The target is a response regulatory domain-containing protein from Lactuca.

Target sequence: MTRLRAVVVDDQRGQLMYASRMLRTSSFEVIAAVESGEAALDFLGLTGENDVKVDVDLILTDHDMTGISGYELLLELKKSELSNVPVVILSADANEERVKKCMDGGALMFLEKPLQAKDVANVYNAIVE

Starting binder: QDIFELLEITEEEKEMLAKESREDIITYLSFVVNERLENGNLTEEERKMLEEFREELRKLKNQ

The two are predicted to dock like this:
Amino acid sequence: MTRLRAVVVDDQRGQLMYASRMLRTSSFEVIAAVESGEAALDFLGLTGENDVKVDVDLILTDHDMTGISGYELLLELKKSELSNVPVVILSADANEERVKKCMDGGALMFLEKPLQAKDVANVYNAIVE
Amino acid sequence: QDIFELLEITEEEKEMLAKESREDIITYLSFVVNERLENGNLTEEERKMLEEFREELRKLKNQ
């Protein structure tokens, strides 16, 4: 099976490590685990002049972060060369309005924390199907 | 004694955790314990060990 390449974003390091563990126990390889939306954009080559394309299959991001939010990160990605890369939002608060806003913004899925094995499987299937 | 083995925490993970803050370690382990309790094929004794460990983590978090 080909492992999909994922970037994980969460400003709470313990949660970042846990989400990364959950992805690594499945069909994903975590190529970066970063602590801010700004760091995610930098890793992906989107914060300055560069021609480097990052081969990424999933961006999994927390919603409520200091600095730019997961929603703001989603919008930046959709305006970039990476607009076709699936973005999944994680949140401790999955109220209906927030879910709709993120989905209207182009998120592949909106998931409630904690990330579960069934969630990871659903994300994988949504990407490969 | 066998807690990390029950949680399927590798030697690589132990080395990673040794570099992290107490708060981040507790957060990480709390999530791992809960996932194992929900999705693990655990004997009754193993479940009891993990439930006791989860309670220890809760006590440490509140210090």
């Amino acid at each position: 099976m080909t492992r999909l390449r994922a970037v994980v974003v969460d400003d709470q390091r313990g949660q970042l490590m846990y989400a990364s563990r959950m992805l690594r126990t499945s069909s994903f390889e975590v190529i970066a685990a970063v602590e801010s939306g700004e760091a995610a954009l930098d890793f992906l080559g989107l914060t300055g002049e560069n021609d480097v394309k990052v081969d990424v299959d999933l961006i999994l991001t927390d919603h409520d972060m200091t600095g730019i939010s997961g929603y703001e990160l989603l919008l930046e990605l959709k305006k970039s060369e990476l607009s076709n890369v699936p973005v999944v939002i994680l949140s401790a608060d999955a109220n209906e309005e927030r879910v709709k806003k993120c989905m209207d913004g182009g998120a592949l899925m909106f998931l409630e924390k904690p990330l579960q094995a069934k969630d990871v499987a659903n994300v994988y299937n949504a990407i490969v199907e | 004694q066998d807690i990390f083995e029950l949680l399927e925490i590798t030697e690589e993970e132990k080395e990673m955790l040794a570099k992290e803050s107490r708060e981040d370690i507790i957060t990480y382990l709390s999530f791992v314990v809960n996932e194992r309790l929900e999705n693990g094929n655990l004997t009754e004794e193993e479940r009891k060990m993990l439930e006791e460990f989860r309670e220890e983590l809760r006590k440490l978090k509140n210090q």

All structures and binding outcomes here are computed predictions, not measurements.

Step 1 is E35L, in helix 3 of the binder, where the glutamate rests against target M22. The binder bearing it is predicted to stick far worse than the starting design, and no reliable binding geometry emerges. Leucine might seem a natural partner for methionine, but this spot may need glutamate's reach or polar tip.

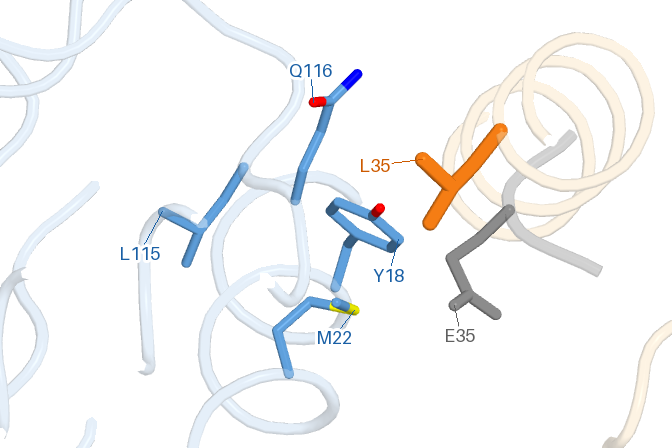
E35L near target Y18, M22 and Q116, with the old side chain gray, the new one orange and target residues blue. These views use one predicted model apiece and draw its polar contacts as dashes; the text follows the consensus of the predictions, so the two can differ.

Step 2, Y28N, replaces a helix 3 ring lying against target M17, Y18 and R21. Here is the call: predicted binding is sharply down, and the binder's placement becomes uncertain. A small, polar asparagine probably cannot cover the broad surface those side chains offer.

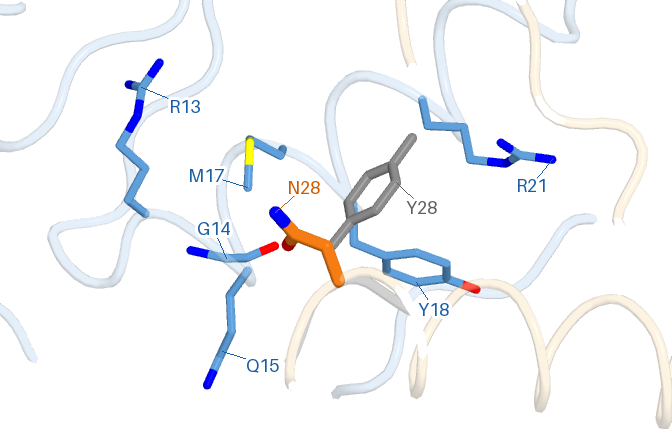
Y28N laid onto the earlier pose, near target M17, Y18 and R21.

Step 3 tries L7D in helix 1, where the leucine makes a backbone hydrogen bond to target R21. In simulations, the variant binds much less favorably than the start and has no dependable pose. Aspartate has the same backbone atoms, so the old contact alone doesn't explain this. Leucine may help hold the binder's own helices in place.

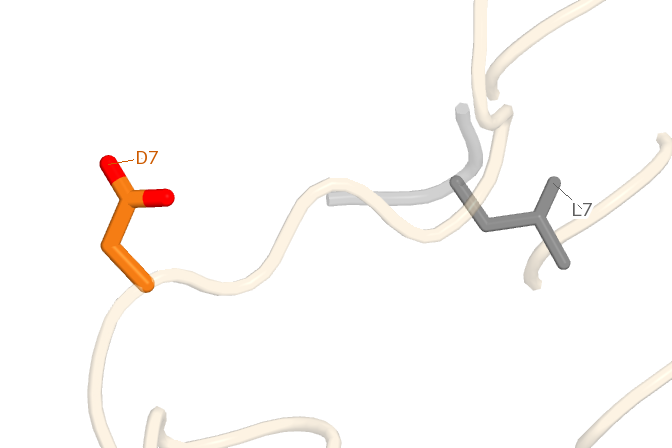
L7D laid onto the earlier pose, with no target residue close enough to draw.

Step 4 pairs E20D with E35L. Binder E20, in a loop, touches target M17 and forms a salt bridge with target R13, while E35 meets M22. The pair is predicted to stick far worse than the start, without a trustworthy pose. E35L does that by itself, so we learn little about shortening residue 20.

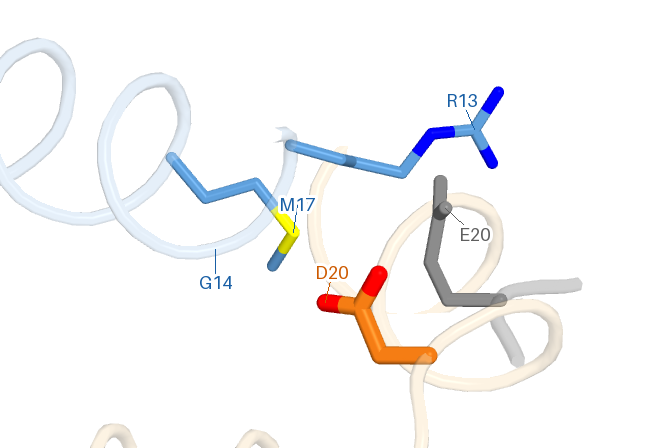
E20D near target R13, G14 and M17.

Step 5 is E20Q alone, at the same contact with target R13 and M17. Predicted binding is down, and the complex is poorly defined. Glutamine keeps the shape but drops the charge, suggesting that a side chain of this shape relies on its attraction to the arginine.

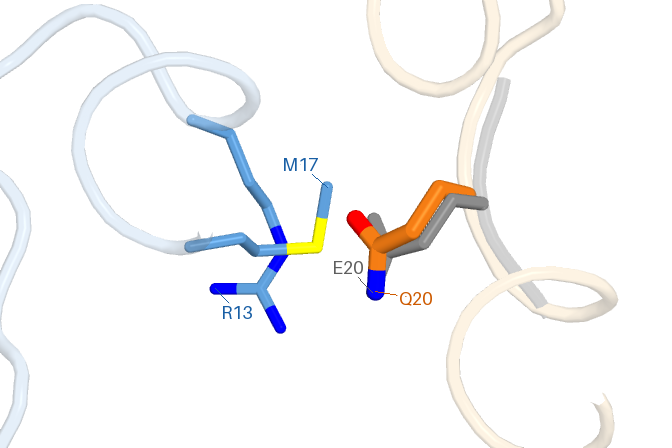
E20Q laid onto the earlier pose, beside target R13 and M17.

Step 6 combines L7M, M16R and E20D. Binder L7 bonds to target R21, M16 in helix 2 leans on target M17, and E20 meets target R13 and M17. In simulations, this variant binds far less favorably and finds no convincing position. An added arginine could be repelled by the target's arginines, but the three effects can't be separated.

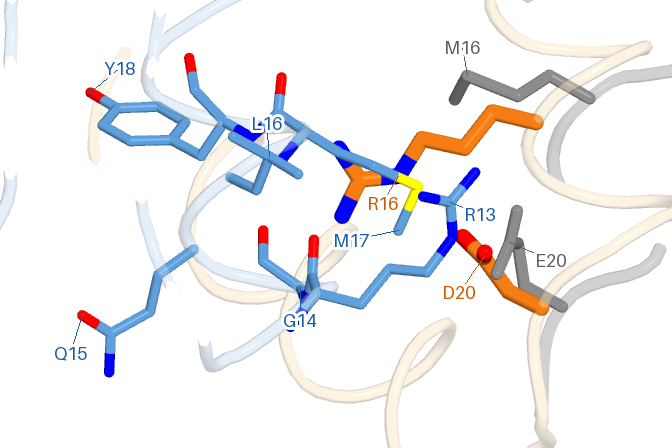
E20D and M16R laid onto the earlier pose, near target R13, G14 and M17.

Step 7 makes L7E, E8F and E13D around target R21, which L7 bonds to, loop residue E8 grazes, and helix 2's E13 holds in a salt bridge. The binder is predicted to stick worse than the start. Residues 7 and 8 now make no lasting target contact, and D13 only brushes R21. Aspartate may be too short for the bridge, though the lost backbone bond could matter too.

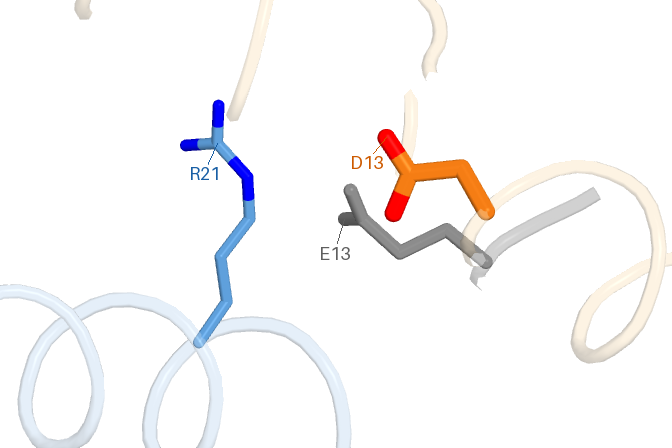
E13D beside target R21.

Step 8, E13R, reverses the charge on the binder's side of that salt bridge. The call is that predicted binding falls steeply, with no reliable pose. The likely reason is that a positive side chain now faces target R21, replacing attraction with repulsion.

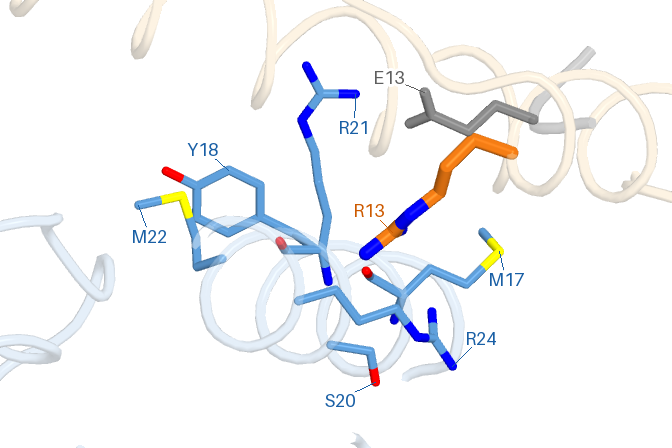
E13R laid onto the earlier pose, near target M17, R21 and R24.

Step 9 is F31L in helix 3, where the phenylalanine contacts target Q15, Y18 and P114. In simulations, the variant binds far more favorably than the start and becomes the best design so far. Leucine keeps only Y18, while binder L17 in helix 2 gains contact with target M17. The ring may have been too bulky, with a smaller hydrophobic group letting the binder seat better.

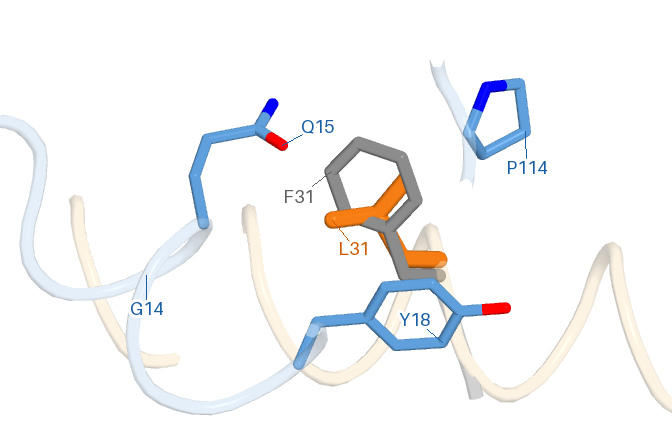
F31L near target Q15, Y18 and P114.

Step 10 adds E20V, D24E and Y28I to the F31L design. E20 meets target R13 and M17, Y28 covers M17, Y18 and R21, and helix 3's D24 touches R13 and G14 and hydrogen-bonds to the G14 backbone. This binder is predicted to stick worse than the best design so far.

V20 touches only target R13, E24 keeps only its G14 interactions, and I28 shifts to G14 and Q15. Binder T27 loses G14, while binder E8, E13 and M16 gain contacts with target R21, M17 and R13, respectively. Those gains apparently don't make up for losses that include the ring and a salt bridge.

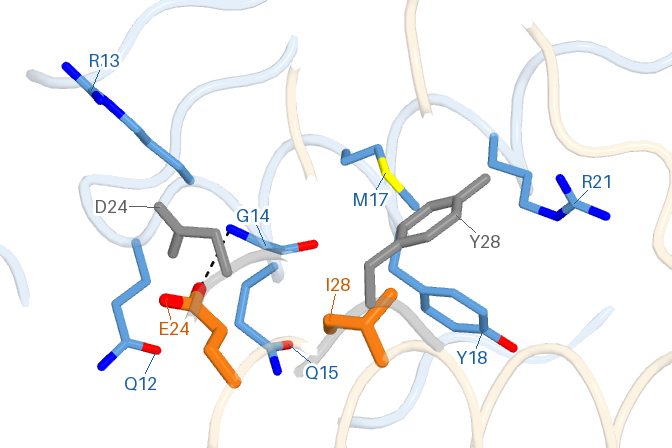
Y28I and D24E near target R13, G14, Q15 and Y18.

Step 11 brings together E13Q, Y28Q and E35L, changing the binder's salt bridge to target R21, its ring over M17, Y18 and R21, and its M22 contact. Predicted binding is far down, and no clear pose remains. Earlier single mutations suggest that all three positions are sensitive, so none can be singled out.

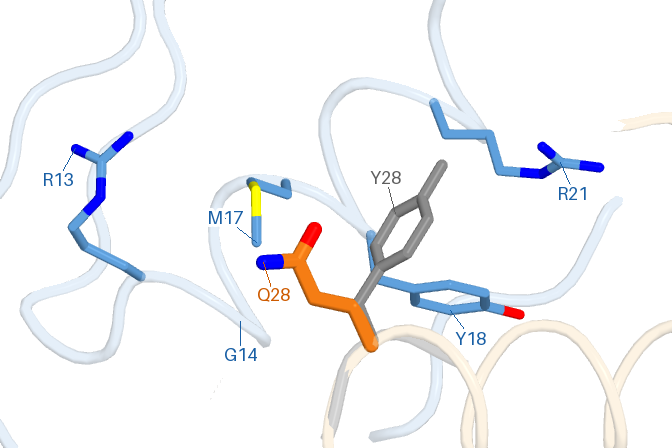
Y28Q laid onto the earlier pose, near target M17, Y18 and R21.

Step 12 is L7N, L31A and E38L. L7 bonds to target R21, L31 sits against Y18, and E38 in helix 3 skims Q116. In simulations, the variant binds much less favorably than the best design so far.

N7 only grazes R21, A31 still touches Y18, and L38 reaches P114. Binder E35 and N39 pick up target Q116, and binder E13 nestles against R21, but binder L17, D24 and V32 lose packing against M17, G14 and R21, respectively. Contact seems to shift toward the target's P114 and Q116 loop at the expense of its helix.

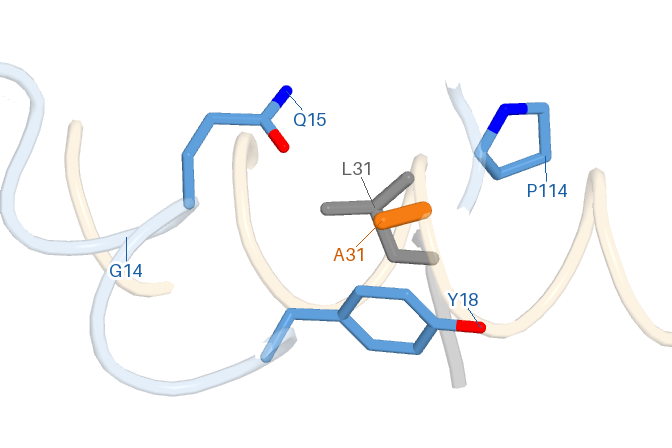
L31A near target Q15, Y18 and P114.

Step 13 tries K19Q and E20Y. K19, in helix 2, has no regular target contact, while E20 touches target M17 and pairs with target R13. The binder is predicted to stick better than the best design so far, and both mutations carry forward.

Y20 lies against target R13 and M17, and Q19 brushes that arginine. Binder E13 gains M17, while D24 loses its packing against G14. The salt bridge therefore looks replaceable: a ring can offer arginine and methionine a broad face that glutamine cannot. Removing lysine's positive charge may also help.

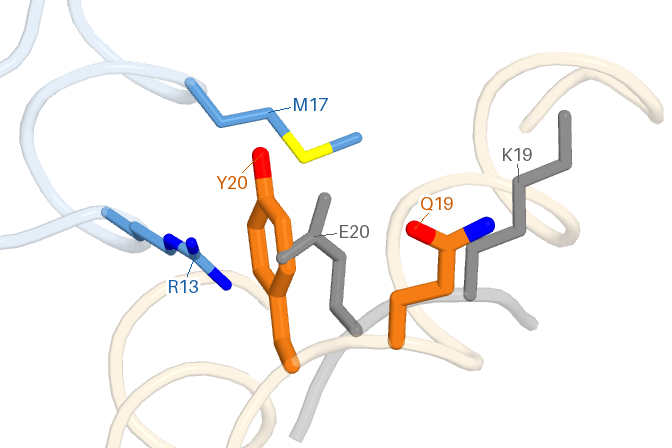
E20Y and K19Q beside target R13 and M17.

Step 14 makes E8W, E13T and E35T. E8 grazes target R21, E13 bridges to R21 and touches M17, and E35 meets M22. The call is a large drop in predicted binding. W8 remains marginal, T13 loses steady contact, and T35 trades M22 for a hydrogen bond to Y18. Threonine is plausibly too short to replace either glutamate.

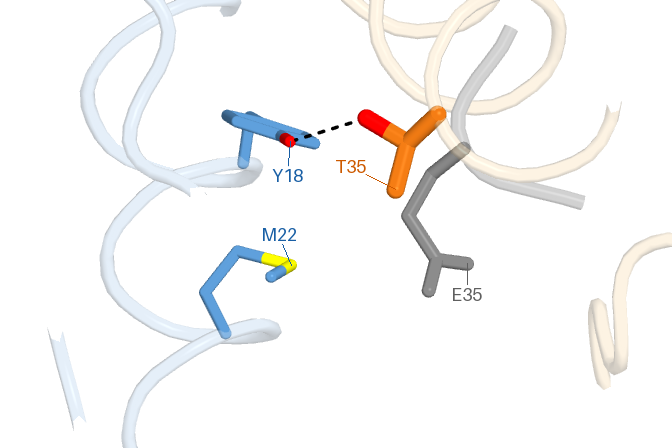
E35T near target Y18 and M22.

Step 15 combines L17Y, Q19R and E35Y, whose old residues touch target M17, R13 (lightly) and M22, respectively. In simulations, the variant binds far less favorably than the best design so far. Both tyrosines keep the old partners, but binder R19 makes no lasting contact. Binder E13 also loses M17, and D24 loses its hydrogen bond to G14, so the extra bulk may be pushing neighbors out of place.

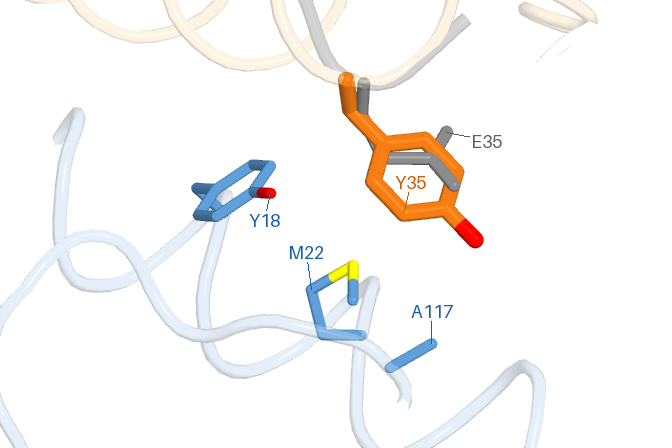
E35Y near target Y18, M22 and A117.

Step 16 is E8S with V32A. E8 brushes target R21, and V32 in helix 3 fits against Y18 and R21. This binder is predicted to stick worse than the best design so far. S8 stays marginal and A32 only skims Y18, while binder E35 gains Y18 and binder M16 loses target M17. Lost hydrophobic bulk at 32 is the likelier cause, though it isn't tested alone.

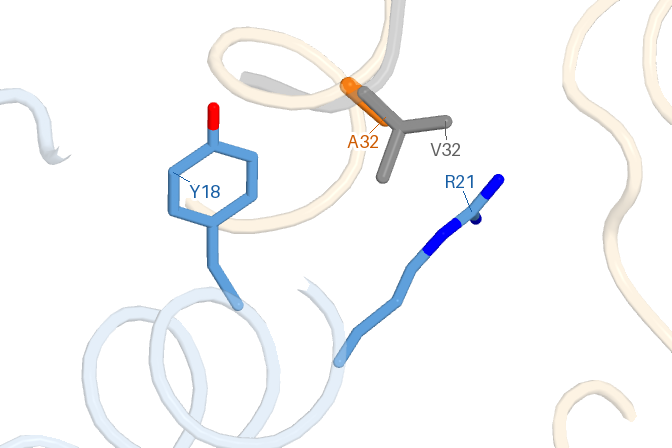
V32A beside target Y18 and R21.

Step 17 introduces E5G, Y28F and E46Q. E5 in helix 1 and E46 in helix 4 have no steady target contacts, whereas Y28 now spans target G14, M17, Y18 and R21. Predicted binding is up, and all three mutations join the best design so far. F28 keeps the same partners, while G5 and Q46 stay off the interface. The hydroxyl appears dispensable, but the contacts don't reveal which mutation brings the gain.

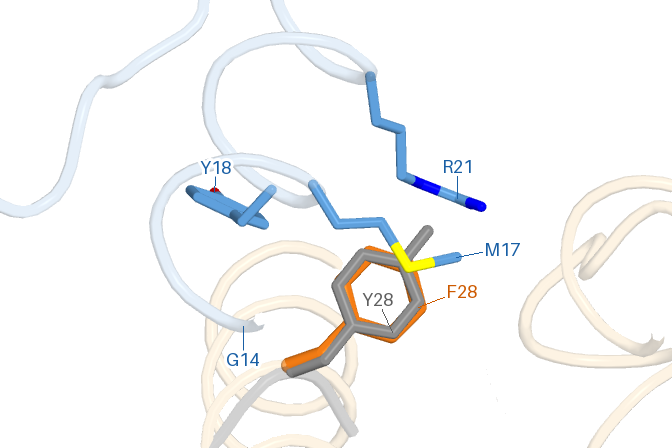
Y28F near target G14, M17, Y18 and R21.

Step 18 pairs I9Q with L17T. Binder I9, in a loop, lightly touches target R21, and binder L17 rests on target M17. In simulations, the variant binds much less favorably than the best design so far. Both contacts persist, but binder D24 loses its hydrogen bond to the G14 backbone. Making these hydrophobic residues polar may loosen the binder's fold and so disturb the interface indirectly.

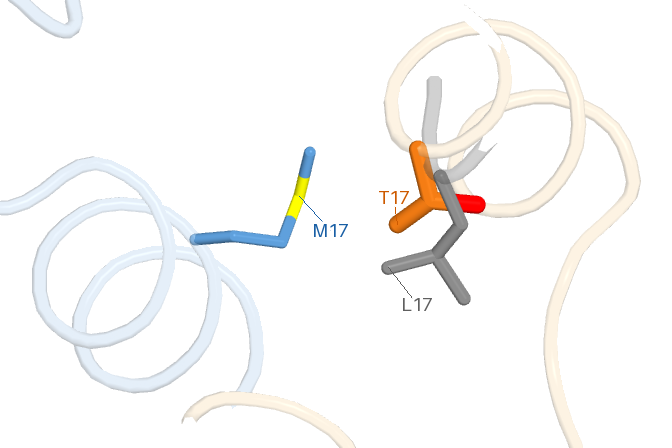
L17T beside target M17.

The best design overall comes from step 17 and carries E5G, K19Q, E20Y, Y28F, F31L and E46Q. It is predicted to bind far better than the start, with a confidently modelled interface.

Final binder: QDIFGLLEITEEEKEMLAQYSREDIITFLSLVVNERLENGNLTEEQRKMLEEFREELRKLKNQ

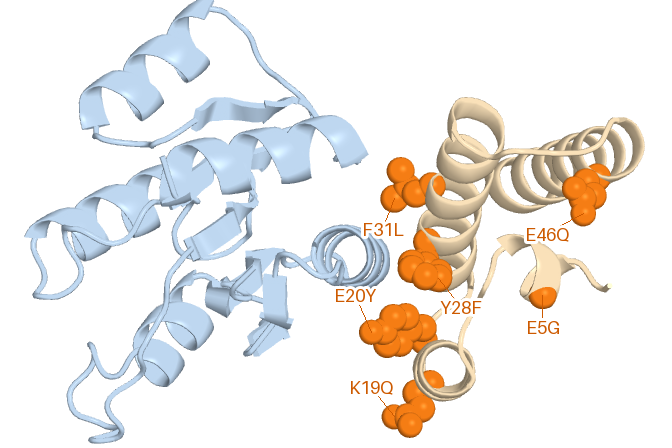
The final complex, with the target pale blue, the binder pale orange and side chains that differ from the start as orange spheres.

For this target, the predictions favor close hydrophobic coverage of the helical surface running from its R13 to M22. On the binder, that means an aromatic ring at 28 across target G14, M17, Y18 and R21, leucine at 31 against Y18, and valine at 32 against Y18 and R21. Binder M16 and L17 flank target M17, and tyrosine at 20, tested only together with Q19, covers target R13 and M17.

Around that patch, the predictions favor keeping binder E13 for its salt bridge to R21, D24 for its hydrogen bond to the G14 backbone, E35 beside M22, and L7, whose backbone bonds to R21. They disfavor positive charge facing R21, small or polar replacements at 28, phenylalanine at 31 and leucine at 35. Alanine at 31 or 32 and replacements for binder L17 also look unpromising, though they appear only alongside other mutations.